A nanobody that binds a small protein must strip water from a surface where greasy side chains, charges and exposed backbone sit close together. Burying nonpolar surface pays, but burying a polar group without a partner costs, and one set of side chains has to settle both accounts. Our target is a bacterial MoaD/ThiS family protein.

Target sequence: MHDGSKTIRVTVRLFTGLDKDVGEVGQNPRDGITLNLPKGTRLRKLTKMLDLPDRYSLAYFVNGKQVGLLRKLRDGDEVACLRPSAGG

Starting nanobody: QVQLVESGGGLVQPGGSLRLSCVASGFISGDPIANWFRQAPGKEREFVAGVVLDDDFPYYADSVKGRFTVSRDDAKNTVYLQMNSLKPEDTGVYYCKRRRRGSSYALWGQGTQVTVSS

Structure prediction before any mutation:
């Protein structure tokens, strides 16, 4: 059985109110949203799947490192999505 | 006016199957995604499964992986959720969500009840 070889499992955590602004995606505060995605999915596609508001203006981190939307996701990745600070 | 109508819910035993339908009435063009959500009593609505309509790109919550399948029939303007190997924790009201191209507002159905109980 190679079901896992065709999909990847990622965890998405939404911060700065994004979980409430999306309104339609429940988030377990401790675990985030765990999704099974087709292998080869890039971060931009993930943001489209979740219908994130202002997705081109958000900050994205994969496993604690800031990344761009073309980053290819891998099995086990932890993705954090944040609104940047308003800068003051 | 466009409306989404979910159907296909019901009472089933653990291990059973149901197929939910989400029919769009009226004109929907260029919607990039269709998502299914569910809400159990006393809990927040949670994501279940979805598909990117442009490229038939399905994705699933971990809790339903391998048991649920999203599909569609574009001629009927319908998105389906095939639910197999149902468990009591799958109980809840299931909603479909679609978004019109270029709109910031989502369209939601009124929901269909799924109850998994012995």
């Amino acid at each position: 059985m190679h079901d896992g070889s065709k999909t990847i499992r990622v965890t998405v955590r939404l911060f700065t109110g994004l979980d409430k602004d999306v309104g339609e995606v429940g988030q377990n505060p401790r675990d985030g949203i765990t999704l099974n995605l087709p292998k080869g999915t890039r971060l931009r596609k993930l943001t489209k799947m979740l219908d994130l508001p202002d997705r081109y203006s958000l900050a994205y981190f994969v496993n604690g490192k800031q990344v761009g939307l073309l980053r290819k996701l891998r099995d086990g990745d932890e993705v954090a999505c944040l609104r940047p600070s308003a800068g003051g | 006016q466009v409306q989404l109508v979910e159907s296909g819910g019901g009472l089933v035993q653990p291990g059973g199957s149901l197929r939910l339908s989400c029919v769009a009435s009226g004109f929907i063009s260029g919607d990039p995604i269709a998502n299914w959500f569910r809400q159990a009593p006393g809990k927040e609505r949670e994501f279940v499964a979805g598909v990117v309509l442009d490229d038939d790109f399905p994705y699933y919550a971990d809790s339903v992986k391998g048991r649920f399948t999203v599909s569609r029939d574009d001629a009927k303007n319908t998105v389906y959720l095939q639910m197999n190997s149902l468990k009591p924790e799958d109980t809840g009201v299931y909603y479909c969500k679609r978004r019109r191209r270029g709109s910031s507002y989502a369209l939601w159905g009124q929901g269909t009840q799924v109850t998994v109980s012995s």

Every structure and outcome here is computed, and none has been tested by experiment. Numbering runs sequentially along each chain, without an antibody scheme. Mutations are always in the binder and are made on the parent sequence, the best design so far. The starting design has no reliably predicted binding mode.

## Variant 1: I28S, G50S, P58A

For the variant with I28S in CDR1 and G50S and P58A in CDR2, we'd expect weaker binding than the parent's. Neither sequence docks convincingly, so contacts cannot explain the difference. We keep the starting design.

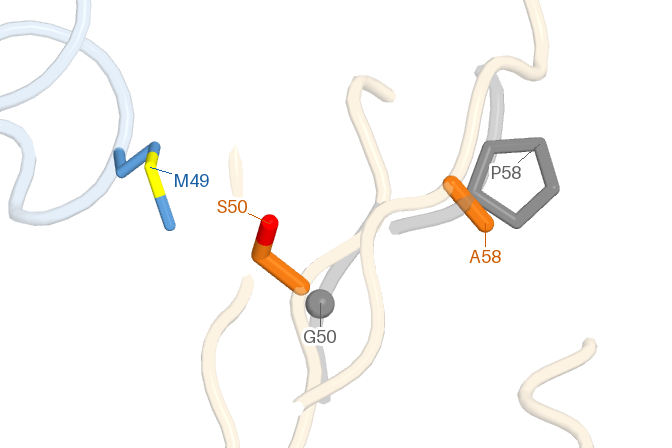
P58A and G50S near target M49, with the old binder laid onto the new pose, old side chains gray, new ones orange and target residues blue. Only one of the repeated predictions is pictured each time, with dashes for its possible hydrogen bonds; the text goes by what most predictions agree on, which may be fewer bonds.

## Variant 2: P32V, I33V, Y59I

Grafting P32V, I33V and Y59I onto the parent improves its predicted grip, and a credible complex appears. In CDR2, I59 rests against target L35, L37 and M49, a nonpolar patch that plausibly suits a branched aliphatic side chain. In CDR1, V32 and V33 graze target K48, and V33 also brushes M49. The credit cannot be divided here, and all three mutations go forward.

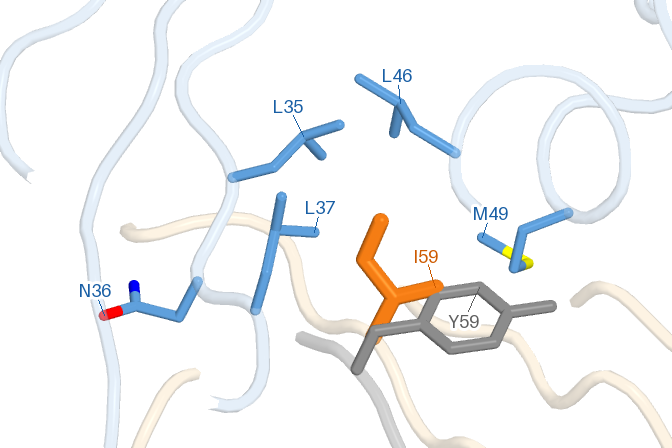
Y59I beside target L35, N36, L37, L46 and M49.

## Variant 3: F57I, R99K

When we examine binding for F57I with R99K, the prediction is a loss relative to the parent. In CDR2, F57 lies across target P38, T41 and K45, whereas isoleucine reaches only P38. In CDR3, K99 preserves the arginine's salt bridge to target D51.

Elsewhere, binder V33 and V52 gain packing on target M49 and K45, while framework F37 and E44 lose target G23 and G26. The missing ring is a likely cause, though not isolated. The parent stays.

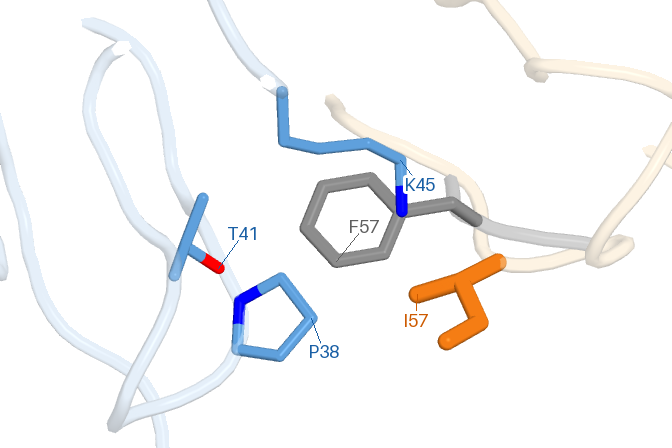
F57I beside target P38, T41 and K45.

## Variant 4: A34T, P58A

A34T and P58A together leave the nanobody a stronger predicted binder. Position 34 in CDR1 makes no lasting target contact with either residue. Where P58 grazes only target P38, A58 also brushes N36 and M49. Removing proline may let CDR2 settle differently, but such light contacts explain little. This becomes the parent.

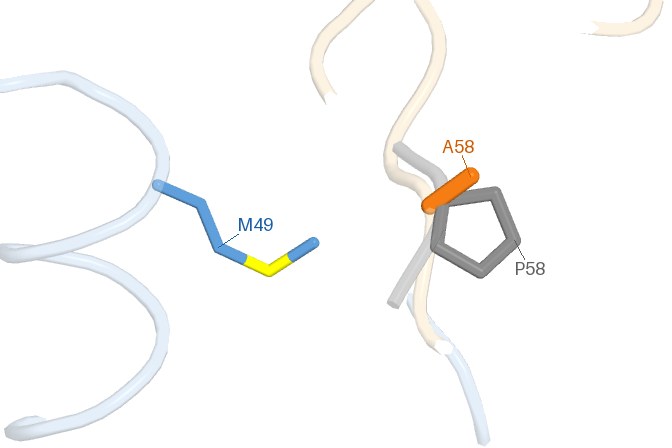
P58A near target M49.

## Variant 5: A58T, I59Y

With A58T and I59Y in place, the target is predicted to be engaged far worse, and no dependable pose remains. In the parent, A58 skims the target and I59 sits against target L37, M49 and L50. Both replacements add bulk and a hydroxyl near a largely nonpolar surface, so either could be responsible. We discard both.

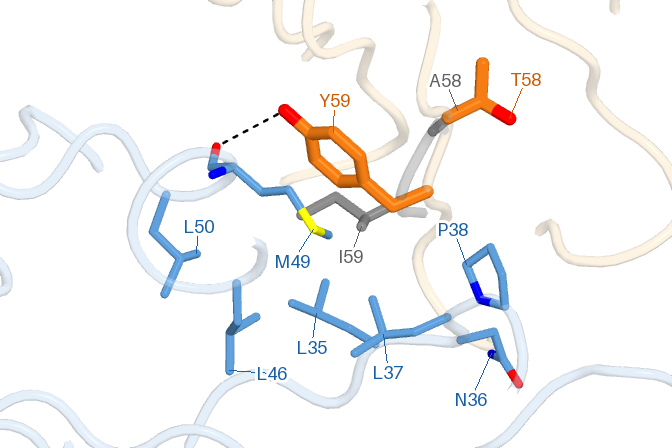
I59Y and A58T near target L35, L37, P38, M49 and L50.

## Variant 6: D55V

For D55V, we'd expect far weaker binding than the parent's. D55 in CDR2 forms a salt bridge with target K45. Valine cannot pair with that charge, and the model no longer places the binder reliably. This single mutation shows that the aspartate matters to the prediction, probably through its ion pair, so we retain it.

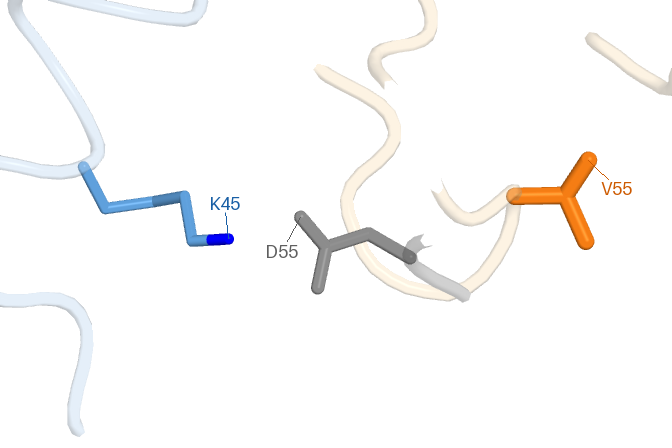
D55V near target K45, with the variant laid onto the parent's pose.

## Variant 7: V33E, F57W

Grafting on V33E and F57W greatly loosens the predicted grip, leaving the docking uncertain. The parent's V33 contacts target K48 and M49, and its F57 covers P38, K45 and M49. Glutamate might seem a partner for the lysine, but it also brings charge next to the methionine, and tryptophan may be too broad for the phenylalanine's place. Neither is kept.

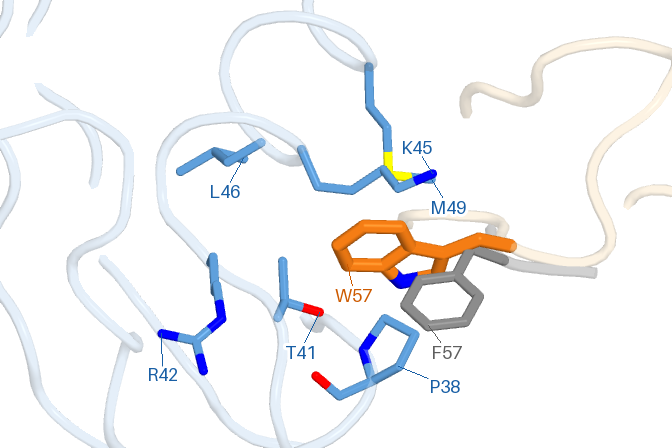
F57W near target P38, T41, K45 and M49, with the variant laid onto the parent's pose.

## Variant 8: V33A, D55E, K97Y

For V33A, D55E and K97Y together, the computed result is a large loss, with no trustworthy complex. Alanine offers target K48 and M49 less surface than valine. Glutamate keeps the charge facing target K45 but changes its reach. Tyrosine removes the charge of CDR3's K97, which both pairs with target D51 and hydrogen-bonds to the backbone of target V22. With three interactions at risk, we cannot assign blame. The parent stands.

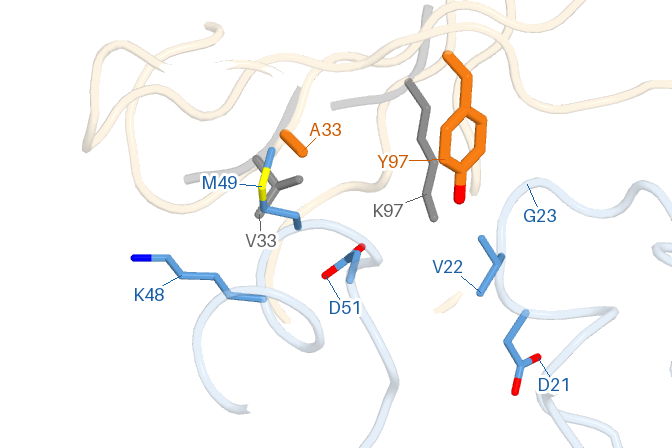
K97Y and V33A near target V22, K48, M49 and D51.

## Variant 9: I59Y, R101L

I59Y with R101L leaves a far weaker predicted binder that lacks a settled orientation. R101 in CDR3 has no persistent target contact to lose, while I59 fits against target L37, M49 and L50. Suspicion falls on the tyrosine, although the leucine could alter its loop. We keep neither.

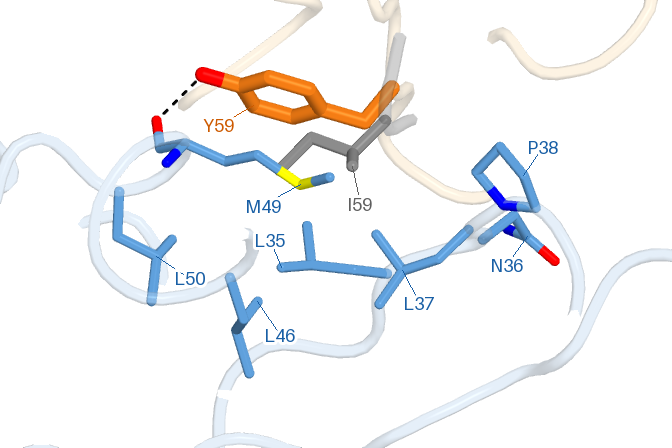
I59Y near target L35, L37, M49 and L50.

## Variant 10: V33A, K97I

With V33A and K97I in place, predicted engagement is far worse, and the binding mode becomes unclear. Alanine again trims the side chain facing target K48 and M49. Isoleucine can supply neither the lysine's salt bridge to target D51 nor its hydrogen bond to V22, so those polar groups may be left without a partner. The parent is unchanged.

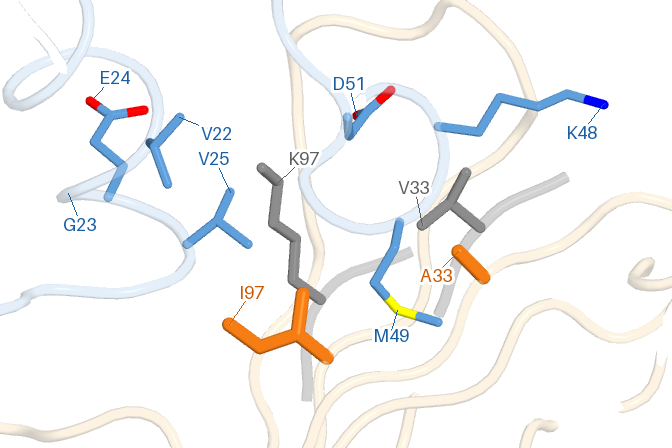
V33A and K97I near target V22, K48, M49 and D51.

## Variant 11: N35P

For N35P, we'd expect much weaker binding, with no convincing placement on the target. Binder N35, at the end of CDR1, only brushes target M49, L50 and D51, so lost contact hardly explains the outcome. Proline removes a backbone NH and restricts the chain, which may distort the loop's base. We keep asparagine.

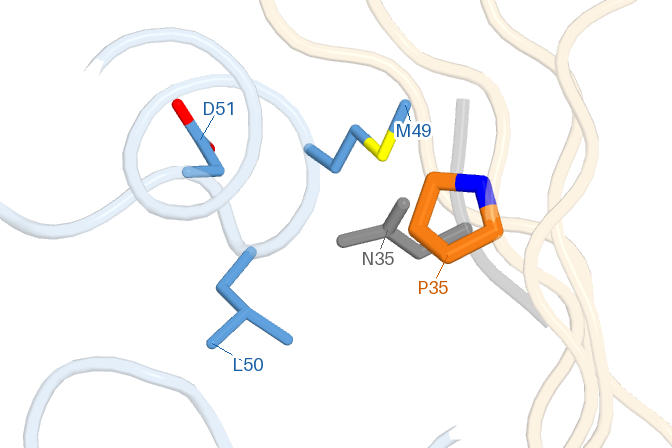
N35P near target M49, L50 and D51.

## Variant 12: G50N, V52R

Grafting G50N and V52R into CDR2 sharply loosens the modelled grip, and the pose is lost. In the parent, G50 grazes target M49, and V52 leans on K48 and M49. Arginine brings a long, positive side chain toward a lysine-bearing helix, while asparagine may crowd the methionine. Either could hurt, and both are dropped.

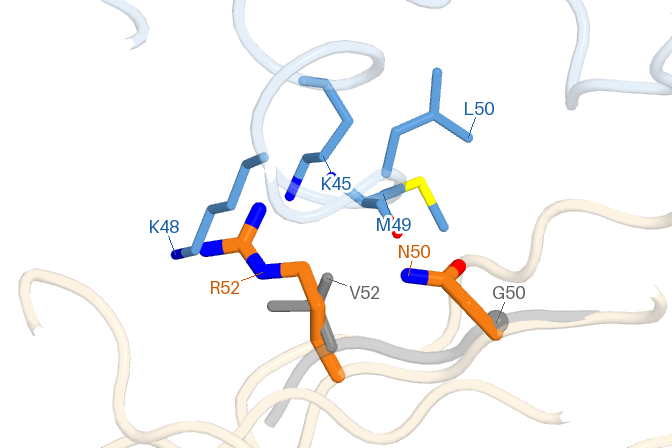
V52R and G50N near target K45, K48, M49 and L50, with the variant laid onto the parent's pose.

## Variant 13: N35L, R99F

Binding for N35L with R99F is predicted to suffer a large loss, without a credible docking. Binder R99 lies against target D51 and forms a salt bridge with it, and binder N35 lightly touches the same aspartate. Making both nonpolar probably leaves this carboxylate in unfavorable surroundings. The parent stays.

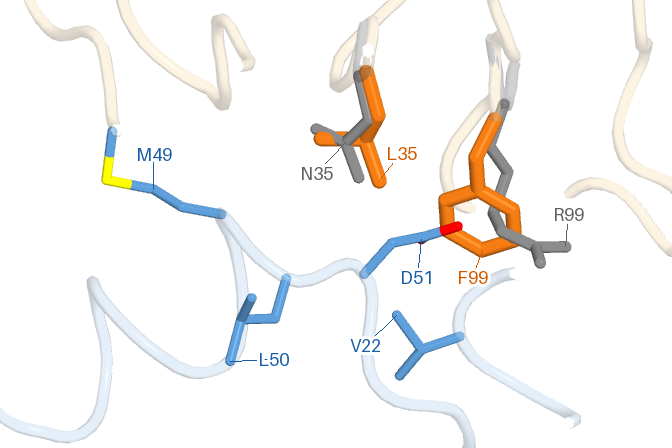
R99F and N35L near target V22, M49, L50 and D51, with the variant laid onto the parent's pose.

## Variant 14: K97H

K97H leaves a much weaker predicted binder, whose position is no longer well defined. Histidine is shorter than lysine and mostly neutral, so it is unlikely to serve both target D51 and the V22 backbone. This isolates position 97, and a need for a long, positive side chain would also fit the tyrosine and isoleucine variants. Lysine remains.

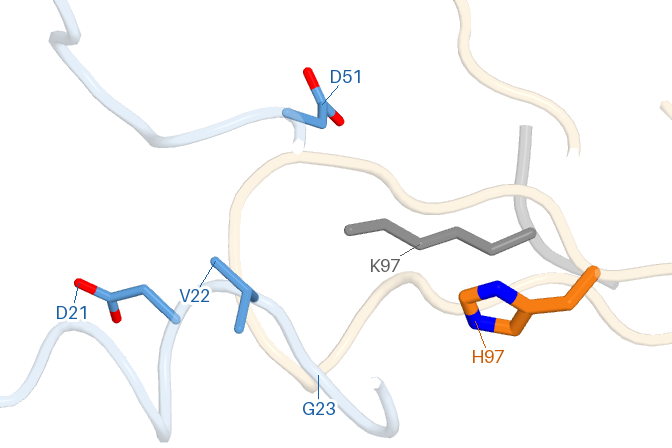
K97H near target D21, V22, G23 and D51.

## Variant 15: N35S, F57W

With N35S and F57W in place, the target is engaged far worse in the model, and no reliable complex forms. Serine shortens a side chain that only skims target M49, L50 and D51. Tryptophan enlarges the ring lying on target P38, K45 and M49. Both tryptophan variants fare badly, which suggests a size limit, but each carries a second mutation. We keep the parent.

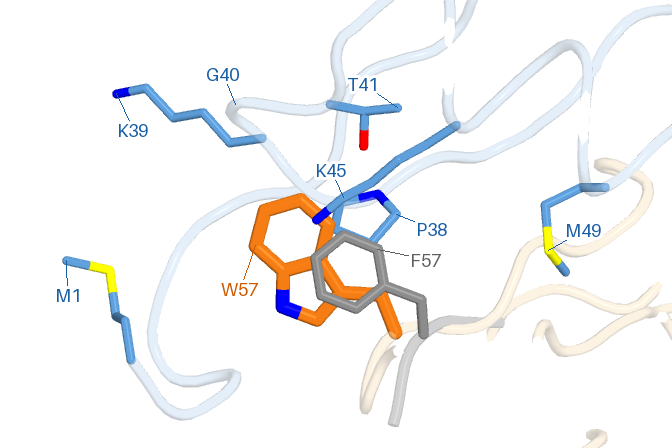
F57W near target P38, T41, K45 and M49.

## Variant 16: F57V, R99K

For F57V with R99K, we'd expect far weaker binding, and the docking is again indeterminate. Lysine at 99 preserved the salt bridge to target D51 in variant 3, so the likelier cause is valine, too small to span target P38, K45 and M49 as phenylalanine does. Neither mutation goes forward.

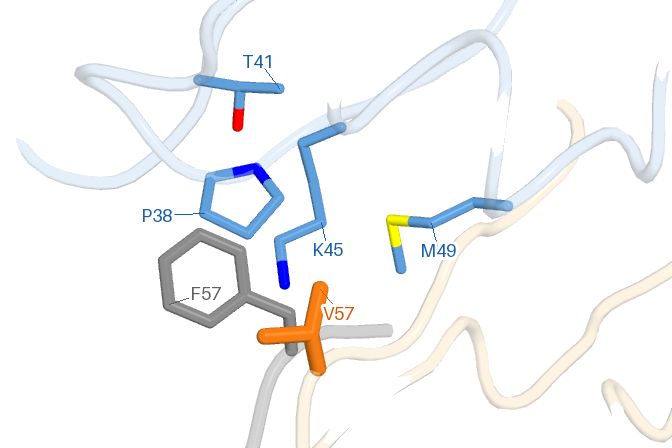
F57V near target P38, T41, K45 and M49, with the variant laid onto the parent's pose.

## Variant 17: I59Y

Grafting I59Y alone onto the parent greatly loosens its predicted grip, with no clear pose surviving. Restoring the original tyrosine is thus enough to account for the losses in variants 5 and 9. We infer that target L37, M49 and L50 accommodate a compact aliphatic group better than a long, hydroxyl-tipped ring. Isoleucine stays.

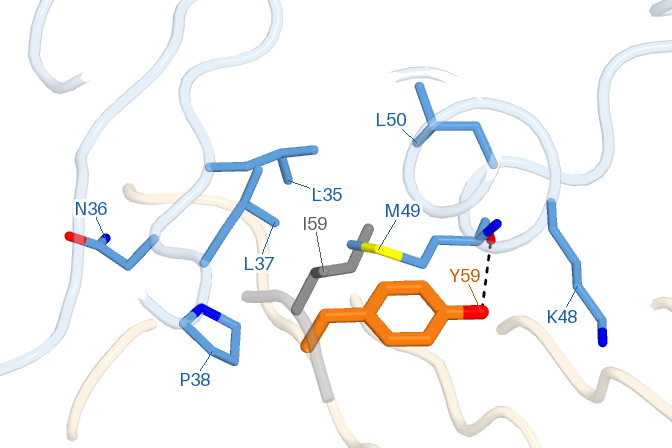
I59Y near target L35, L37, M49 and L50.

## Variant 18: G50S

When we examine binding for G50S, the prediction is a gain over the parent. Glycine only grazes target M49, whereas serine nestles against it and hydrogen-bonds to its backbone. A small hydroxyl group seems to fill the gap and satisfy a polar atom at once. The same mutation appeared in variant 1, but with two other changes and on a parent that did not dock convincingly, so its value may depend on context. We keep it.

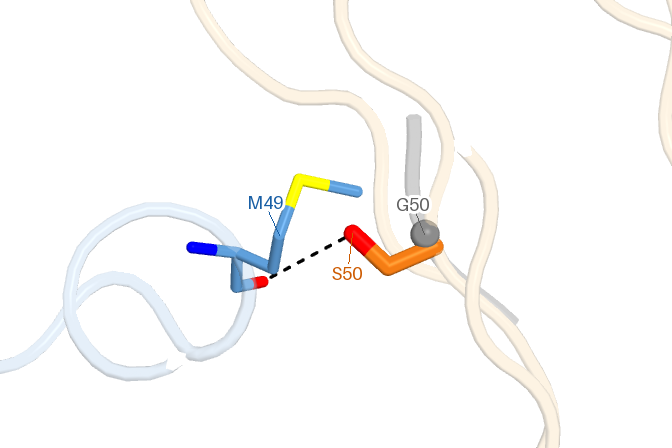
G50S beside target M49.

## What this target asks of a binder

The best design overall is variant 18, carrying P32V, I33V, A34T, G50S, P58A and Y59I. It is predicted to bind far better than the start, although confidence in its interface is only moderate.

Final sequence: QVQLVESGGGLVQPGGSLRLSCVASGFISGDVVTNWFRQAPGKEREFVASVVLDDDFAIYADSVKGRFTVSRDDAKNTVYLQMNSLKPEDTGVYYCKRRRRGSSYALWGQGTQVTVSS

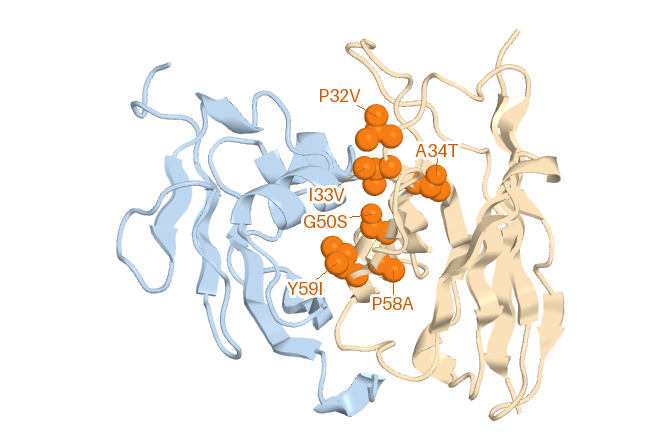
The final complex, with the target pale blue, the binder pale orange and side chains that differ from the start as orange spheres.

The predictions favor close-fitting side chains around target M49: valines at binder 33 and 52, serine at 50 for a backbone hydrogen bond, phenylalanine at 57, and isoleucine at 59 reaching to target L37. They also favor complementary charges around this patch, with binder D55 facing target K45 and binder K97 and R99 facing target D51.

The framework extends the modelled interface, though none of these positions is varied. Binder F47 covers target I33, L35 and L50, and binder F37 meets target V22 and G23. Binder Y60 and D62 make backbone hydrogen bonds with target N36 and T34, respectively, and D62 also pairs with target R9.

Single mutations argue most clearly against tyrosine at binder 59, valine at 55, histidine at 97 and proline at 35. Combined mutations suggest, less firmly, avoiding a larger or smaller residue at 57, charge at 33 or 52, and nonpolar groups facing target D51.